# A nanobody against a helical face of a PE family protein

An exposed valine sits amid alanines and glycines on the target, a PE family protein, with acidic side chains toward the edges of the site. The starting nanobody meets this valine with phenylalanine and threonine side chains.

Target sequence: MSAVPQNANDVVLQLSRLSRELDERTKDLNEADVAAVNAREAAKLAEAQEFLKAEGSVDARKCKAIVATPELRLAAEVAEAGVRGLQRTIRTLQTRIDVGRTYGATIRSEAALAGSGVHGA

Starting binder: DVQLVESGGGLVQPGGSLRLSCAASGFTSSSAYMGWFRQAPGKEREFIGTILLKSGFTWYAVSEKGRFTISRDNSKNTLYLQMNSLRPEDTAVYYCARISFGRNVLPELYWGQGTLVTVSS

All structures and outcomes here are computed predictions about the interface, not measurements. Numbering is sequential along each chain, not by an antibody scheme. Each variant is made from the running best and compared with it.

## CDR3 and the central patch

Binder Leu109, in CDR3, touches target Glu71. What is the expected affinity change for Leu109Ile?

Result: An increase, and the change is carried forward. Ile109 keeps target Glu71 and adds Ala75, while binder Pro107 shifts from target Asn38 to Leu72. Branching nearer the backbone may fit this helix better.

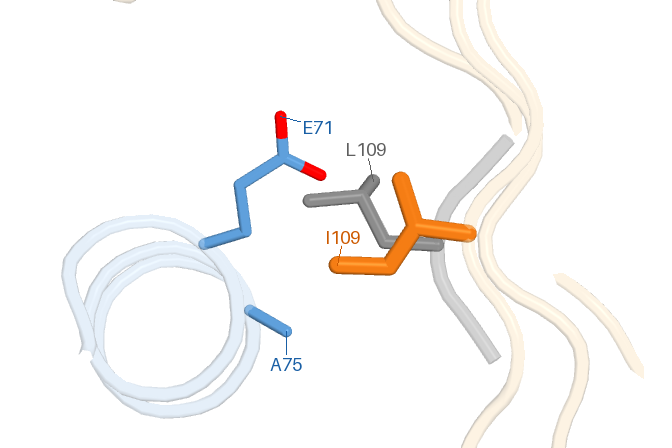
Leu109Ile beside target Glu71 and Ala75, with the old side chain gray, the new one orange and target residues blue. These views use one predicted model apiece and draw its polar contacts as dashes; a bond that most other predictions lack is treated as absent in the text.

Binder Ser55 hydrogen-bonds to target Asp28, Trp59 covers target Ala81 and Gly82, and Val105 has no steady partner. Does Ser55Lys+Trp59Leu+Val105Glu outperform the running best at predicted binding?

Result: No, it underperforms badly. The binder cannot be placed reliably, so its contacts are unknown. Losing the hydrogen bond or the broad ring could matter, as could the added charges.

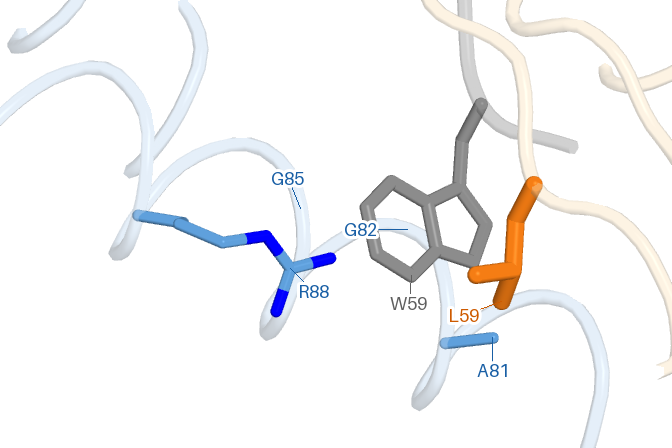
Trp59Leu beside target Ala81, Gly82, Gly85 and Arg88.

Binder Thr50 rests against the target's central valine, Val78. What does Thr50Leu do to modelled affinity?

Result: It lowers it sharply. Leu50 still touches target Val78, so the contacts do not explain the loss. Perhaps the longer side chain crowds its neighbors.

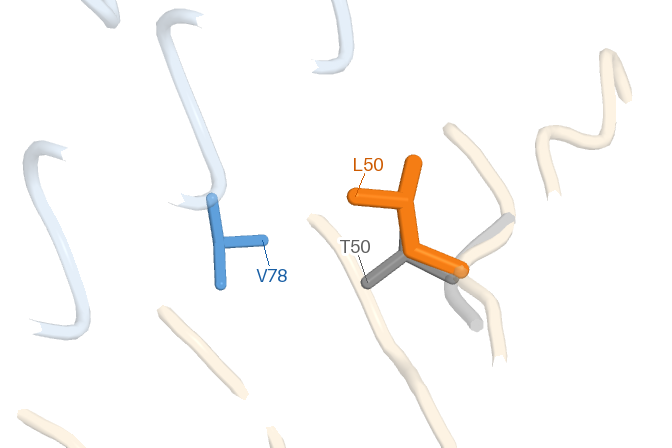
Thr50Leu beside target Val78.

In the binder, Phe101 touches target Glu31 and Ala35, Pro107 touches target Ala39 and Leu72, and Ile109 touches target Glu71 and Ala75. What is the computed verdict on Phe101Tyr+Pro107Gly+Ile109Arg?

Result: Unfavorable, with much weaker predicted binding. No dependable bound arrangement emerges. Glycine may loosen the loop and arginine may suit the packing poorly, but the effects cannot be separated.

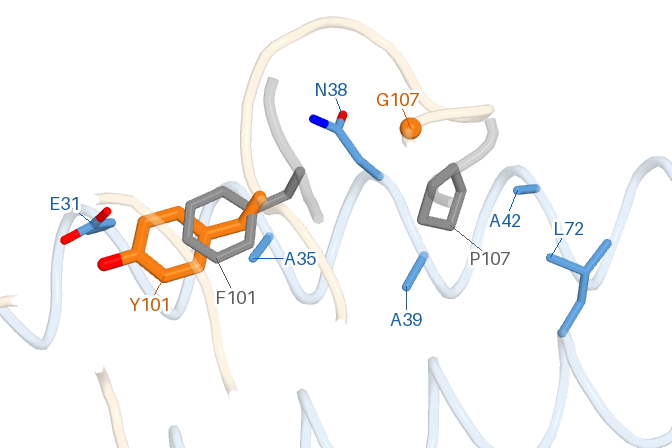
Phe101Tyr+Pro107Gly laid onto the earlier pose, near target Glu31, Ala35, Ala39 and Leu72.

## The CDR2 edge and the CDR3 tip

Binder Phe57 lies against target Arg25, Gly85, Leu86 and Thr89, while binder Asn104 makes no lasting contact. Should the nanobody bind better or worse after Phe57Tyr+Asn104Gly?

Result: Worse, by prediction. Tyr57 retains only target Arg25 and Leu86, Gly104 finds no partner, and binder Gly102 loses its backbone hydrogen bond to target Asn38. Either the reduced packing or a looser CDR3 could be responsible.

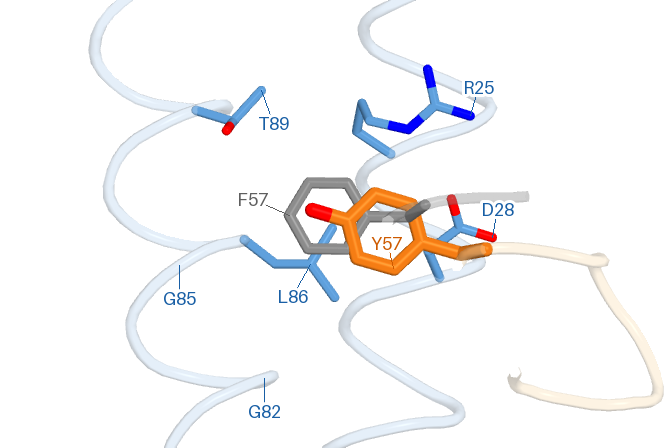
Phe57Tyr beside target Arg25, Gly85, Leu86 and Thr89.

Binder Val105 has no steady hold on the target. What does Val105Asp do to predicted affinity?

Result: It reduces it greatly. The complex is too uncertain to read contacts from. The earlier variant with Glu105 fared similarly, suggesting that negative charge here disturbs the loop or suits this acidic site poorly.

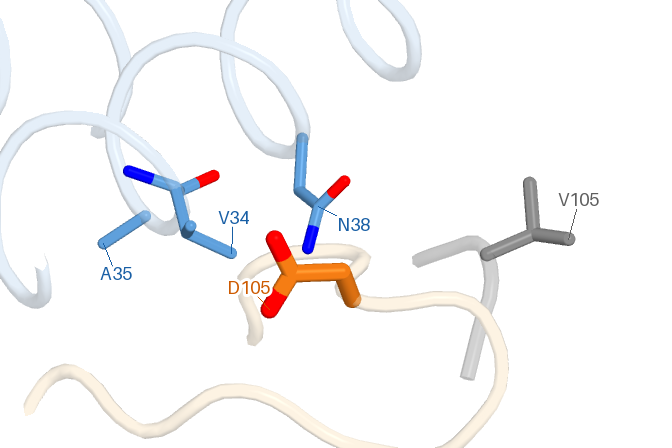
Val105Asp laid onto the earlier pose, near target Val34, Ala35 and Asn38.

Binder Lys54 only grazes target Glu31, Phe57 still meets target Arg25, Gly85, Leu86 and Thr89, and Asn104 remains unpartnered. What affinity change is expected for Lys54Arg+Phe57Tyr+Asn104Gly?

Result: An increase, and all three changes are carried forward. Arg54 forms salt bridges with target Glu24, Asp28 and Glu31 and leans on Lys27. Tyr57 hydrogen-bonds to target Thr89, and binder Trp59 gains contact with target Val78. The other two changes were unfavorable as a pair, so Lys54Arg makes the difference, probably because its broad guanidinium group can span the acidic cluster.

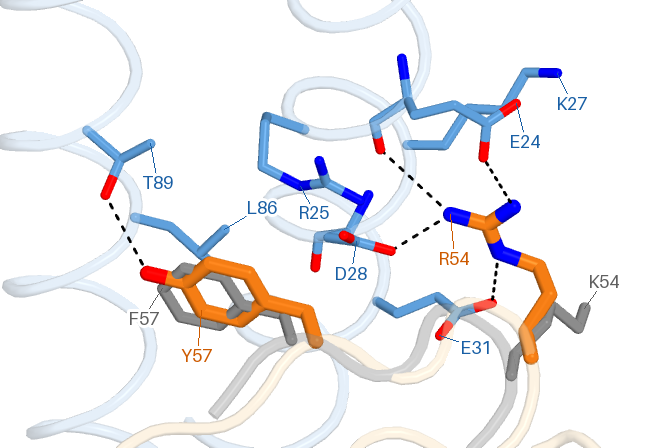
Lys54Arg+Phe57Tyr beside target Glu24, Arg25, Asp28, Glu31 and Thr89.

Binder Tyr57 touches target Arg25 and Leu86 and hydrogen-bonds to Thr89, while the backbone of binder Gly102 bonds to target Asn38. Is Tyr57Thr+Gly102Tyr predicted to outperform the running best?

Result: No, it falls far short. Thr57 reaches only target Gly85 and Leu86, Tyr102 merely brushes target Asn38, and binder Arg54 loses its bridge to target Glu24. Removing the ring and constraining the glycine's backbone may both contribute.

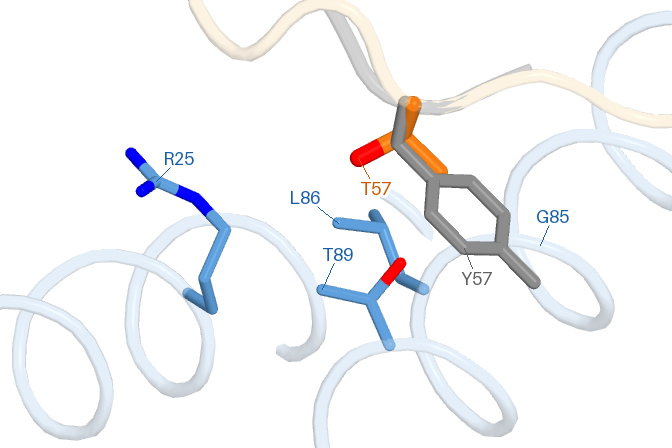
Tyr57Thr near target Arg25, Gly85, Leu86 and Thr89, with the old binder laid onto the new pose.

## The acidic cluster and neighboring surfaces

Binder Arg54 bridges the target's acidic cluster, Tyr57 bonds to target Thr89, and Ile109 touches target Glu71. What does Arg54Lys+Tyr57Phe+Ile109Leu do to modelled affinity?

Result: It lowers it substantially. Lys54 scarcely reaches target Glu31, Phe57 packs without a hydrogen bond, and Leu109 keeps target Glu71. The lost salt bridges are a likely cause, suggesting that positive charge alone is not enough at position 54.

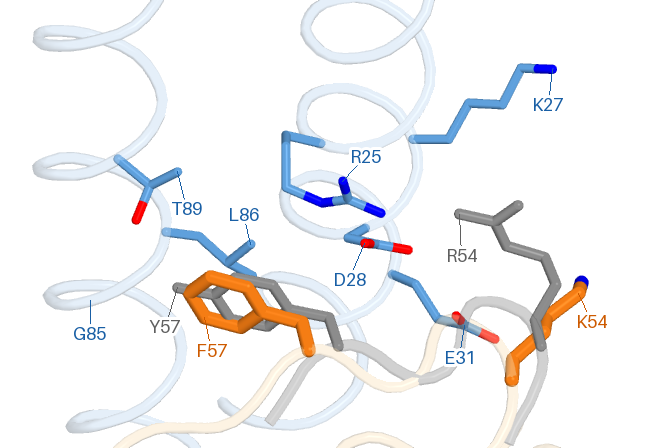
Arg54Lys+Tyr57Phe beside target Arg25, Asp28, Glu31, Leu86 and Thr89.

Binder Tyr33 touches target Val78 and hydrogen-bonds to the backbone of target Ala75, while Arg54 pairs with target Glu24, Asp28 and Glu31. What is the computed verdict on Tyr33Phe+Arg54Tyr?

Result: Unfavorable, with far weaker binding expected. Phe33 lies against target Ala32, Ala35 and Ala79, Tyr54 touches only target Glu31, and binder Trp59 loses its hold on target Val78. A neutral ring cannot form salt bridges, which probably matters, though the missing hydroxyl at 33 may too.

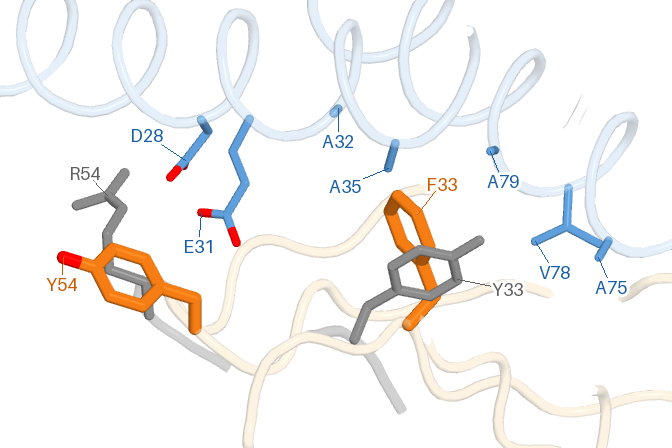
Tyr33Phe+Arg54Tyr beside target Asp28, Glu31, Ala35, Ala75 and Val78.

## The CDR3 flank and the aromatic contacts

Binder Pro107 sits against target Asn38, Ala39 and Ala42, and Ile109 against target Glu71. Would predicted binding be better or worse after Pro107Trp+Ile109Tyr?

Result: Much worse. Trp107 keeps the same partners, while Tyr109 adds target Leu72, Ala75 and a hydrogen bond to the Glu71 backbone. However, binder Trp59 loses target Val78, and binder Leu106 loses target Ala42. Bulky rings on this flank may unseat the center.

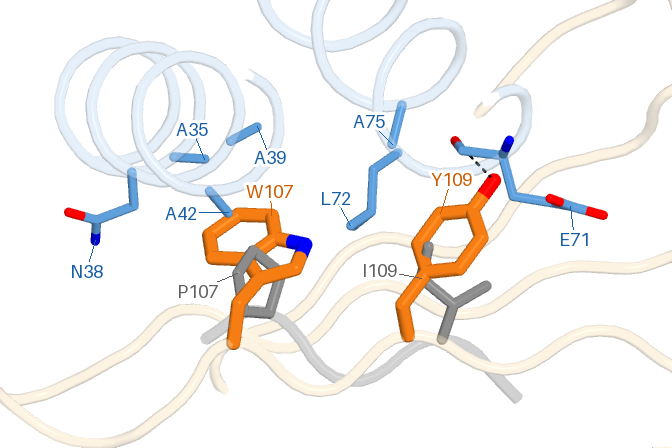
Pro107Trp+Ile109Tyr beside target Asn38, Ala39, Ala42, Glu71, Leu72 and Ala75.

Binder Thr58 has no regular target contact, and Leu106 touches target Ala42. What does Thr58Ile+Leu106Val do to predicted affinity?

Result: It raises it, and both changes are carried forward. Ile58 makes no steady contact, and Val106 only skims target Ala42 and Leu72. Binder Tyr33, Phe47 and Ile99 gain contact with target Ala79, Ala81 and Val78, respectively, although Tyr33 loses its hydrogen bond and Arg54 some packing. The benefit may be an indirect settling onto the central helix, and neither change can be credited alone.

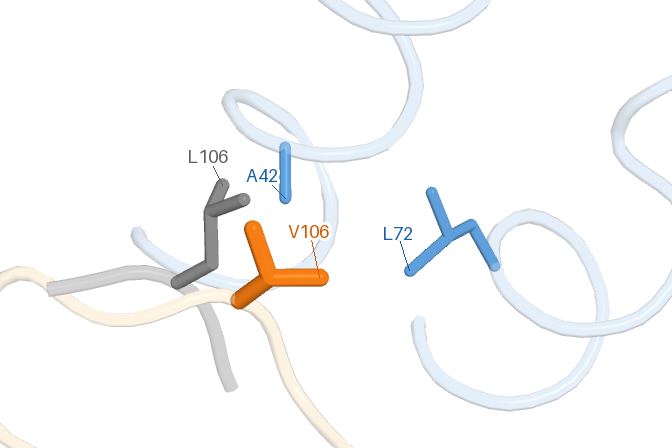
Leu106Val beside target Ala42 and Leu72.

Binder Tyr33 now rests on target Ala79, with Val106 just reaching target Ala42 and Leu72. What is the expected affinity change for Tyr33Gly+Val106Tyr?

Result: A large decrease. Tyr106 meets those same partners more fully, but Gly33 has no steady contact and binder Phe47 loses target Ala81. Removing the ring at 33 may leave a gap that packing at the edge cannot offset.

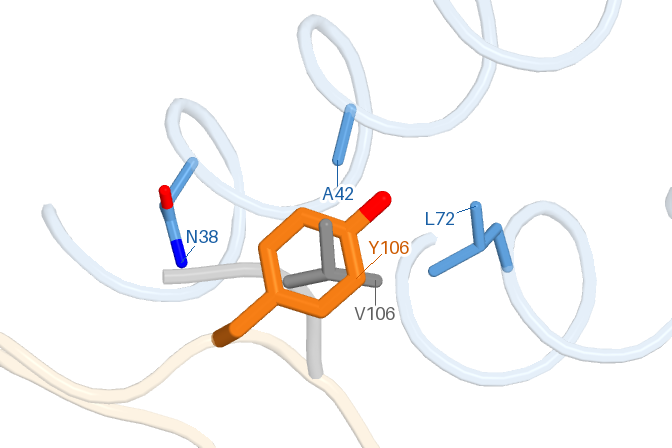
Val106Tyr beside target Asn38, Ala42 and Leu72.

Binder Tyr57 touches target Arg25 and Leu86 and hydrogen-bonds to Thr89 and the Gly85 backbone. Binder Trp59 covers target Val78, Ala81 and Gly82 and bonds to the Val78 backbone. Does Tyr57Thr+Trp59Ile outperform the running best at modelled binding?

Result: No, it underperforms by a wide margin. Thr57 makes only glancing contact, Ile59 reaches target Ala81 and Gly85, and those hydrogen bonds disappear. Short, branched side chains probably cover this shallow surface less well than flat rings.

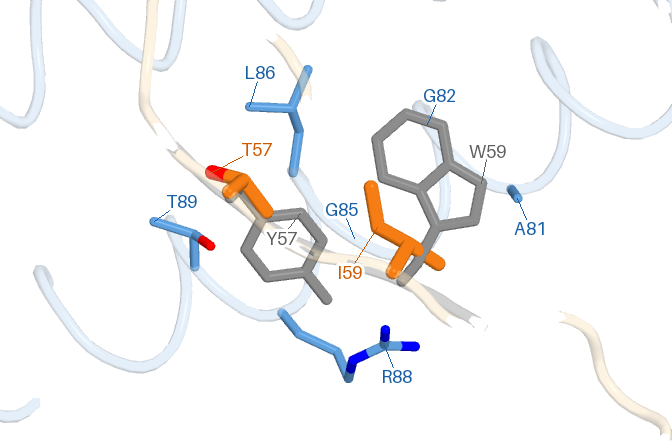
Tyr57Thr+Trp59Ile near target Ala81, Gly82, Gly85, Leu86 and Thr89, with the old binder laid onto the new pose.

Binder Val106 lightly brushes target Ala42 and Leu72. What does Val106Ile do to computed affinity?

Result: It leaves it about unchanged, so Val106 stays. Ile106 rests against target Ala42, but an extra carbon at this edge seems to add little.

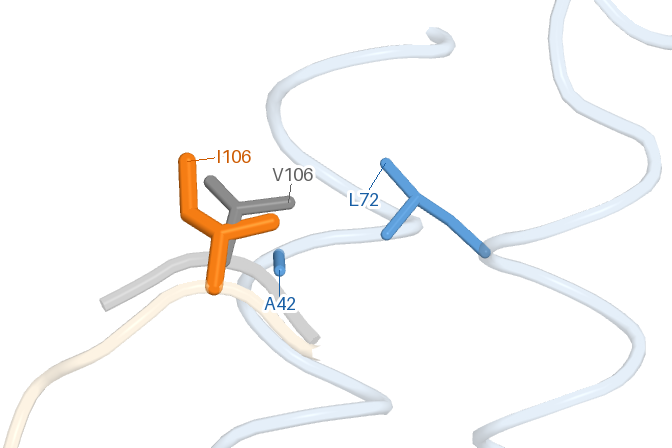
Val106Ile beside target Ala42 and Leu72.

## The whole interface

The overall best design carries Lys54Arg+Phe57Tyr+Thr58Ile+Asn104Gly+Leu106Val+Leu109Ile. It is predicted to bind far better than the start, and its interface is modelled with confidence.

Final binder: DVQLVESGGGLVQPGGSLRLSCAASGFTSSSAYMGWFRQAPGKEREFIGTILLRSGYIWYAVSEKGRFTISRDNSKNTLYLQMNSLRPEDTAVYYCARISFGRGVVPEIYWGQGTLVTVSS

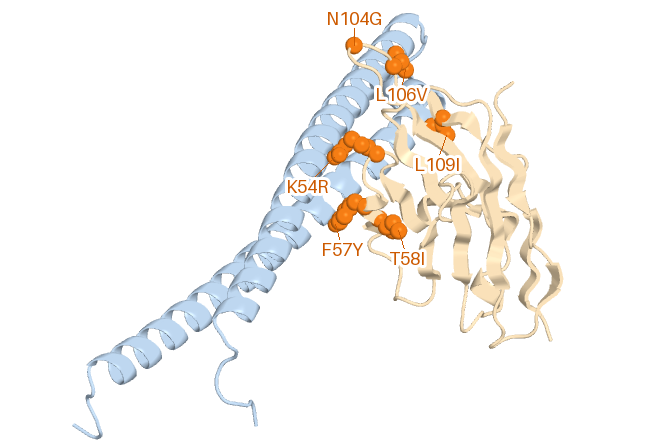
The final complex, with the target pale blue, the binder pale orange and side chains that differ from the start as orange spheres.

The predictions favor arginine at binder position 54, facing target Glu24, Asp28 and Glu31. Along the target helix from Val78 to Thr89, they favor aromatic rings that can also hydrogen-bond: binder Trp59 and, when accompanied by Arg54, Tyr57. Binder Phe37, Phe47, Ile99 and a compact Thr50 surround target Val78, with binder Tyr33 alongside. In CDR3, the favored design keeps Phe101 and Pro107 and uses modest branched side chains, isoleucine at 109 and valine or isoleucine at 106.

The clearest things to avoid in the binder are leucine at 50 and an acidic residue at 105. Combined changes also argue, less directly, against replacing Arg54, removing the rings at 33, 57 or 59, and loading CDR3 with extra aromatics. Added contacts at the edge do not improve predicted binding in the variants that give up contacts at the center.